The target is the HD-GYP domain of RpfG, a cyclic di-GMP phosphodiesterase response regulator from Xanthomonas campestris pv. campestris: VEERERETLSRLARAIEYRDGGTSAFLERMSHVAGLVAEQLGLSEEEVRIIEMAAPLHDMGKIAIPDSVLLKPGKLTEDEMNVMKRHPRIGYELLSGSQNRFIQVGALIALRHHERYDGSGYPDGLVGEAIPLEARIVAVADVFDALLSARPYKEAWTMDAALAYLYAQRGRLFDPRCVDALLRGRAQLEQICGQFST

The starting design is a 93-residue minibinder: SEEEEKEERIRMGVLVLDTAIKMISKLIRRIEREGRVAEEELDESERMFRSLLDFAEELAEELKDHPLIEEFRRRYREFRRLYFEFKRLMREQ

Folding the sequences together gives this model.
Amino acid sequence: VEERERETLSRLARAIEYRDGGTSAFLERMSHVAGLVAEQLGLSEEEVRIIEMAAPLHDMGKIAIPDSVLLKPGKLTEDEMNVMKRHPRIGYELLSGSQNRFIQVGALIALRHHERYDGSGYPDGLVGEAIPLEARIVAVADVFDALLSARPYKEAWTMDAALAYLYAQRGRLFDPRCVDALLRGRAQLEQICGQFST
Amino acid sequence: SEEEEKEERIRMGVLVLDTAIKMISKLIRRIEREGRVAEEELDESERMFRSLLDFAEELAEELKDHPLIEEFRRRYREFRRLYFEFKRLMREQ
Repeated sequence: VEERERETLSRLARAIEYRDGGTSAFLERMSHVAGLVAEQLGLSEEEVRIIEMAAPLHDMGKIAIPDSVLLKPGKLTEDEMNVMKRHPRIGYELLSGSQNRFIQVGALIALRHHERYDGSGYPDGLVGEAIPLEARIVAVADVFDALLSARPYKEAWTMDAALAYLYAQRGRLFDPRCVDALLRGRAQLEQICGQFST
Repeated sequence: SEEEEKEERIRMGVLVLDTAIKMISKLIRRIEREGRVAEEELDESERMFRSLLDFAEELAEELKDHPLIEEFRRRYREFRRLYFEFKRLMREQ
């Protein structure tokens, strides 16, 4: 039952990623990067596994974002951005209330993955360690993965460039410990990215 | 030690700026050669370069008295110069 529930949500997460212009391979890569950060932070094998499995649920709330906003080329208006900013809370509402630990962590990640370490994020402007650790981990992994992903309007970044950007945002967008953990895992990160290259 | 940490921050900052200089220089050359780059790419790039410039300004001030900071400052000045050239080219597009 719990395994079927996890599998069903994982398939839905992949469908949402595809609708948003990504691929299942990039979502899987992001999950492994989140796991690497968790491992380098010293979390247990069980905690690492839960984060890896829950990370793909971060954008579940985009199911409720209209195509006119989600798929709009170019800059969103303030009103359209306010619609987009709803997806963390919508994702939380969709996932909350489960007795499944993996889904409970997914709900926290969905709600908090756009909070920024300096308090400039959304939906609530949480600062620093008020942001759940799992969400701080996924925030780093999500942006790292996005930078390595090709888009219609730009080439994918090199790993060196992506890591340099994350370092520059250390303590601002991202938890310094999570950025440092990613950098400590550089050799393993190269292996992960080699498995999912495109 | 605290001194080793400061040296490492400066060395990482130099790496960040060397990367930023390469990225912005490449984009400037594309604009000059091709005459037009997608507005979405320009806007995203400008936000990224602005954030890297802010990072560099903060590091330069925080470690202004460190003996190794001048190596970083030379790169900061070069990146800042390129950033303002990039901004000028954006306005001309």

The site combines a target helix, presenting A161, A164, Y165, Y167, A168 and Q169, with loops carrying Y153, K154, E155, W157 and R172. The binder meets it with helices 1 and 2. Residues numbered above 100 are the target's, and lower numbers are the binder's unless marked otherwise.

All structures and binding effects here are computed, not measured. Each round alters the current lead, the best design so far, and is compared with it.

## Round 1: F55->Y

In the presence of F55->Y, predicted binding appears diminished. F55, on helix 2, rests against target Y167 and A168. Tyrosine adds only a hydroxyl, but the variant cannot be placed reliably on the target, so no contacts explain the loss. The starting design remains the current lead.

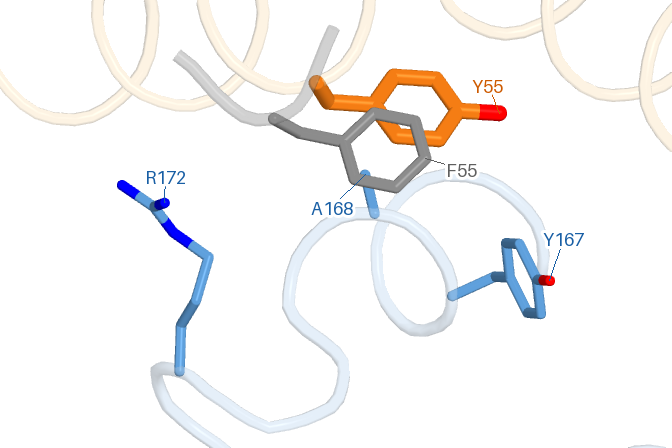
F55->Y near target Y167, A168 and R172, with the old side chain gray, the new one orange and target residues blue. Dashes in these pictures mark polar contacts in a single prediction; only those that persist from model to model count as bonds in the text.

## Round 2: M12->L

With M12->L, computed binding comes out weaker than for the current lead. M12, on helix 1, lies against target Y167. Leucine is similarly hydrophobic, yet the modelled complex becomes uncertain, leaving the cause open. M12 stays.

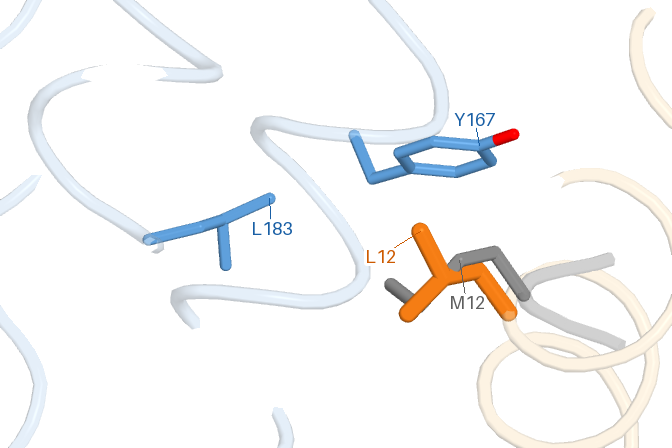
M12->L beside target Y167 and L183.

## Round 3: S51->A

S51->A appears highly beneficial to predicted binding. Serine hydrogen-bonds to target Q169, whereas alanine only grazes Y165 and Q169. The K26 salt bridge to E155 and the L52 contact with Y165 also disappear, so contacts do not explain the gain. Alanine's strong helical preference may stabilize helix 2. A51 is carried forward.

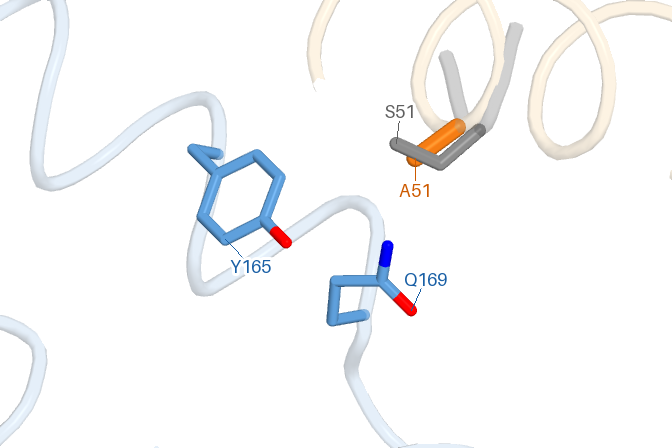
S51->A facing target Y165 and Q169.

## Round 4: M48->E, L52->F, F55->Y

Per the model, binding after M48->E, L52->F and F55->Y moves sharply upward. E48 keeps methionine's contacts with target W157 and Y165, loses L147 and gains a salt bridge to K154. Nearby, E44 picks up bonds to Y153 and K154. F52 settles onto A164, Y165 and A168, which leucine only brushed, plausibly because the two alanines leave room for a ring.

Y55, unfavorable alone in round 1, keeps phenylalanine's contacts with Y167 and A168. This round cannot apportion the credit, and all three substitutions enter the current lead.

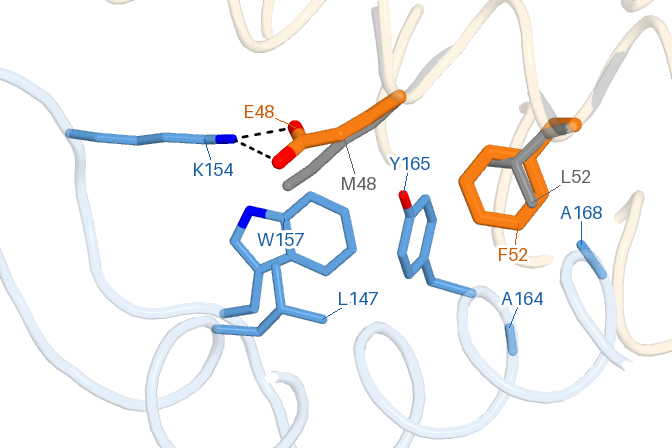
M48->E and L52->F with target L147, K154, W157, A164, Y165 and A168.

## Round 5: E41->Y, D43->W, E44->W

In the presence of E41->Y, D43->W and E44->W, modelled binding appears essentially unaffected. Position 41 shifts from target Y153 and K154 to a hydrogen bond with E155. W43 lies against target G74 and K75, where aspartate only skimmed the lysine. W44 trades salt bridges with R151 and K154 for packing against target G74 and Y153. New packing may offset the lost charge pairs. None is kept.

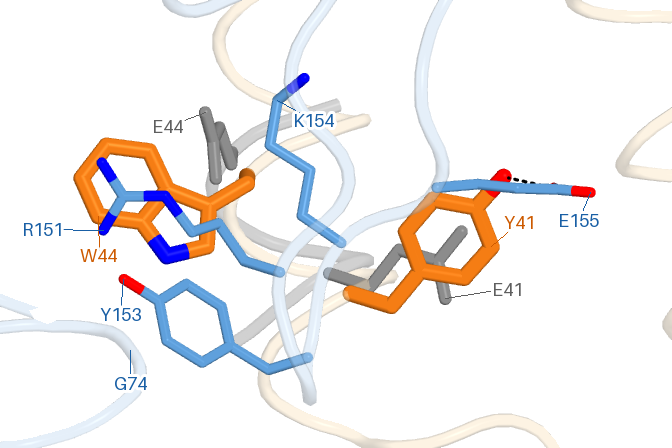
E44->W and E41->Y among target G74, R151, Y153, K154 and E155.

## Round 6: M12->K, M23->Q, E48->Q

With M12->K, M23->Q and E48->Q, predicted binding comes out about equal to the current lead's. K12 still meets target Y167, and Q23 still meets W157 and A161. Q48 retains W157 and Y165 but loses the K154 salt bridge. The methylene groups of these polar side chains probably preserve the packing. The current lead stands.

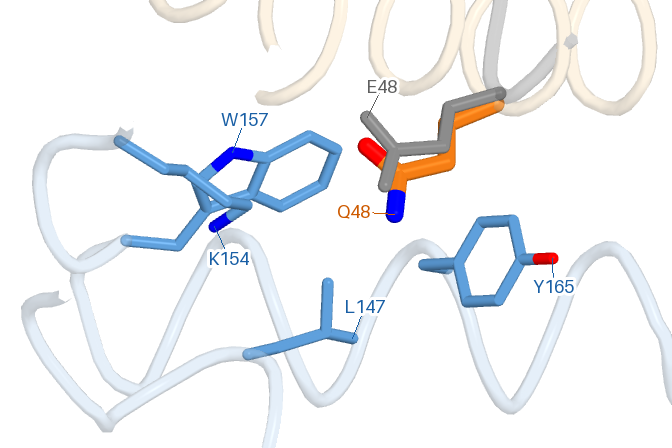
E48->Q, one of this round's substitutions, with target L147, K154, W157 and Y165.

## Round 7: E41->I, E48->V, E58->D

The combination of E41->I, E48->V and E58->D appears detrimental to computed binding. I41 leaves target Y153 and K154 for E155, while D58 preserves the salt bridge to R172. V48 reaches only Y165, giving up K154 and W157, and E44 loses its bonds to Y153 and K154. Valine may be too short, and both it and isoleucine are beta-branched, which suits helices less well. No single cause is isolated, and the set is dropped.

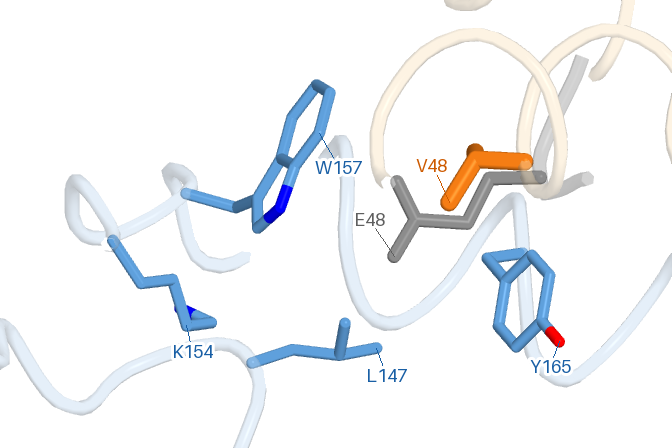
E48->V with target L147, K154, W157 and Y165.

## Round 8: E48->Q

Per the model, binding after E48->Q alone moves neither up nor down appreciably. Glutamine has glutamate's reach without its charge and stays against target W157 and Y165. Positions 48 and 44 both lose their salt bridges to K154, suggesting that these add little net benefit. E48 is retained.

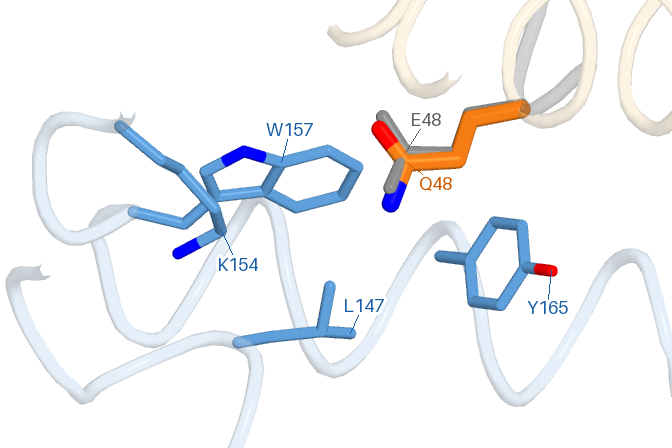
E48->Q beside target L147, K154, W157 and Y165.

## Round 9: L15->W

In the presence of L15->W, predicted binding appears slightly enhanced. Leucine makes no lasting contact, while the larger indole reaches from helix 1 to target L163 and A164. These nonpolar neighbors suit a ring, though so small a gain is hard to assign to that contact. W15 joins the current lead.

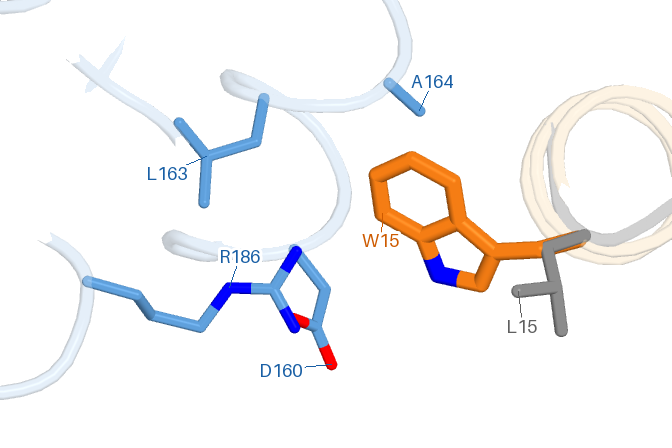
L15->W near target D160, L163, A164 and R186.

## Round 10: E48->M

With E48->M, modelled binding comes out roughly level with the current lead. The restored methionine covers target W157 and Y165, although the bridge to K154 goes, as do those from E44 to R151 and K154. This suggests that reach matters more than charge here, and that M48->E was not the main contributor in round 4. E48 stays.

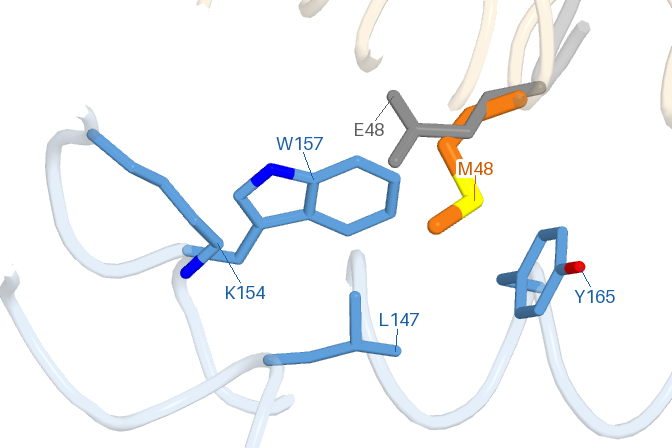
E48->M with target L147, K154, W157 and Y165.

## Round 11: F52->T

F52->T appears detrimental to predicted binding. The phenyl ring covers target A164, Y165 and A168, whereas threonine scarcely reaches Y165, A168 and Q169. Y55 also loses Y167, and new W15 contacts with D160 and Y167 apparently do not compensate. This patch seems to need a large hydrophobic side chain, and F52 is kept.

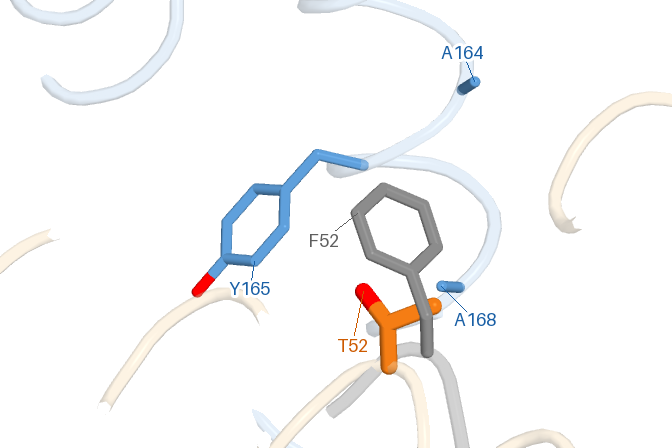
F52->T over target A164, Y165 and A168.

## Round 12: M12->I

Per the model, binding after M12->I hardly moves relative to the current lead. Isoleucine maintains the contact with target Y167, as lysine did. The position therefore looks fairly tolerant, and leucine's result in the starting design remains unexplained. M12 is retained.

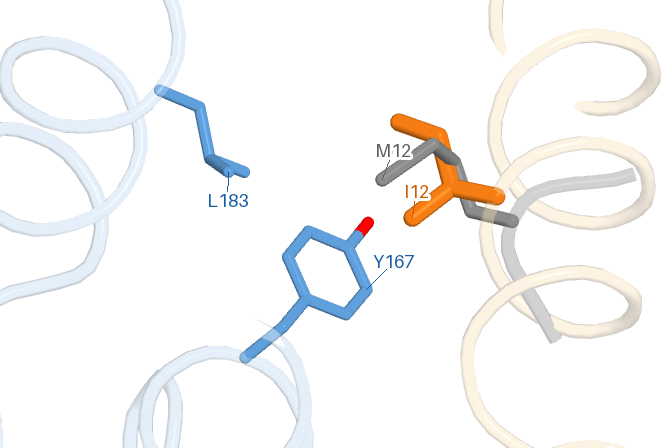
M12->I beside target Y167 and L183.

## Round 13: W15->M

In the presence of W15->M, computed binding appears largely unaffected. Methionine gives up target L163 and A164 and finds no stable partner. Elsewhere, D43 gains a salt bridge to target K75 while E44 loses one to R151. The indole's packing thus seems dispensable, in keeping with the small effect in round 9. W15 stays.

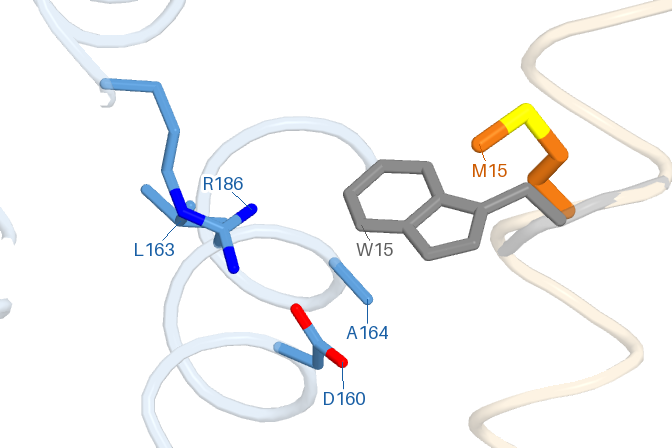
W15->M near target D160, L163, A164 and R186.

## Round 14: W15->F, M23->Q, A51->Y

With W15->F, M23->Q and A51->Y, predicted binding comes out far weaker than for the current lead. F15 keeps target A164 and exchanges L163 for D160, while Q23 keeps W157 but loses A161. Y51 presses against Y165, Q169 and L173, where alanine made only glancing contact. Meanwhile Y55 loses Y167, and E44 loses both salt bridges.

Since positions 15 and 23 tolerated earlier changes, the likeliest suspect is tyrosine's bulk at 51, which may disturb how helix 2 sits. It is not tested alone, however. All three are discarded.

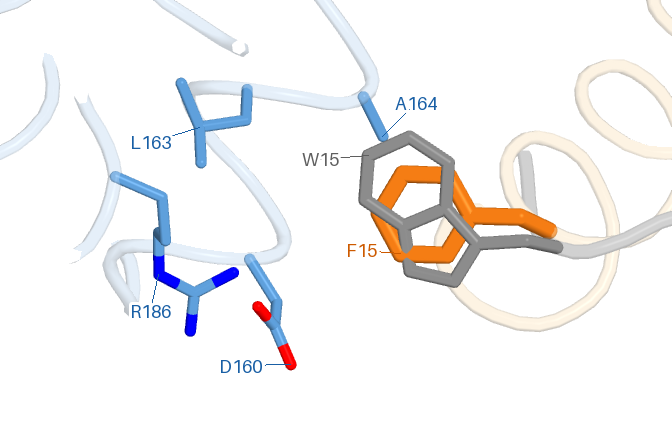
W15->F near target D160, L163, A164 and R186.

## Round 15: T19->S, E48->M, M90->R

Together, T19->S, E48->M and M90->R appear inconsequential for modelled binding. S19 replaces threonine's packing against target A161 and A164 with a hydrogen bond to D160, perhaps an even trade. M48 loses the K154 salt bridge but lies against L147, W157 and Y165. Position 90, on helix 3, has no persistent target contact with either side chain. The current lead is unchanged.

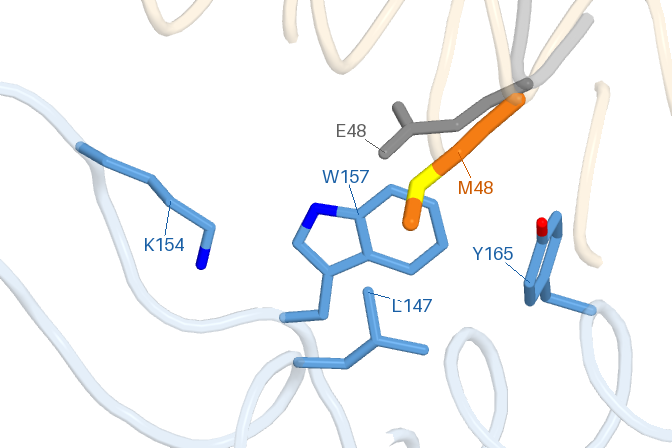
E48->M, one of this round's substitutions, with target L147, K154, W157 and Y165.

## The final design and what the target favors

The best design is the one from round 9, carrying L15->W, M48->E, S51->A, L52->F and F55->Y: SEEEEKEERIRMGVWVLDTAIKMISKLIRRIEREGRVAEEELDESEREFRAFLDYAEELAEELKDHPLIEEFRRRYREFRRLYFEFKRLMREQ

It is predicted to bind far better than the start, and its interface is modelled with confidence.

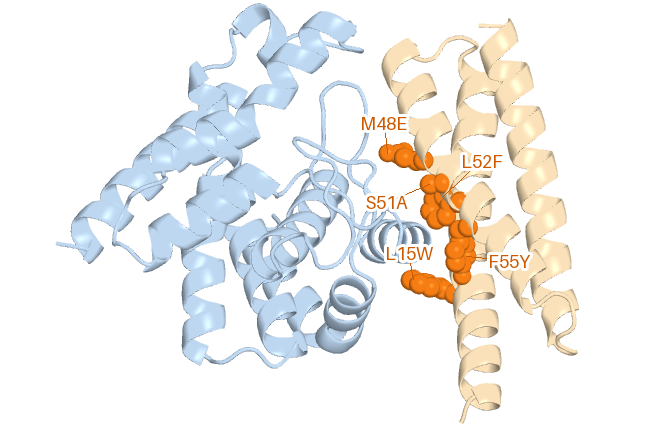
The final complex, with the target pale blue, the binder pale orange and side chains that differ from the start as orange spheres.

The predictions favor a mostly nonpolar face against the target helix. On binder helix 2, that means a small, helix-forming alanine at 51 beside a large hydrophobic residue such as phenylalanine at 52. An aromatic ring at 55 meets target Y167 and A168, although tyrosine shows no advantage of its own. Position 48 seems to need enough length to reach both W157 and Y165, which glutamate, glutamine and methionine all provide.

On helix 1, M12, V16, T19 and M23 line up along target Y167, A164, A161 and W157. Positions 12, 19 and 23 accept some variation, V16 is untested, and tryptophan at 15 offers a slight predicted edge over leucine. The salt bridges to target R151 and K154 appear replaceable.

The predictions argue against threonine at 52, serine at 51 and, at least in the starting design, leucine at 12 or tyrosine introduced alone at 55. Less certainly, because the evidence comes from combined substitutions, they also disfavor bulk at 51 and a short, branched side chain at 48.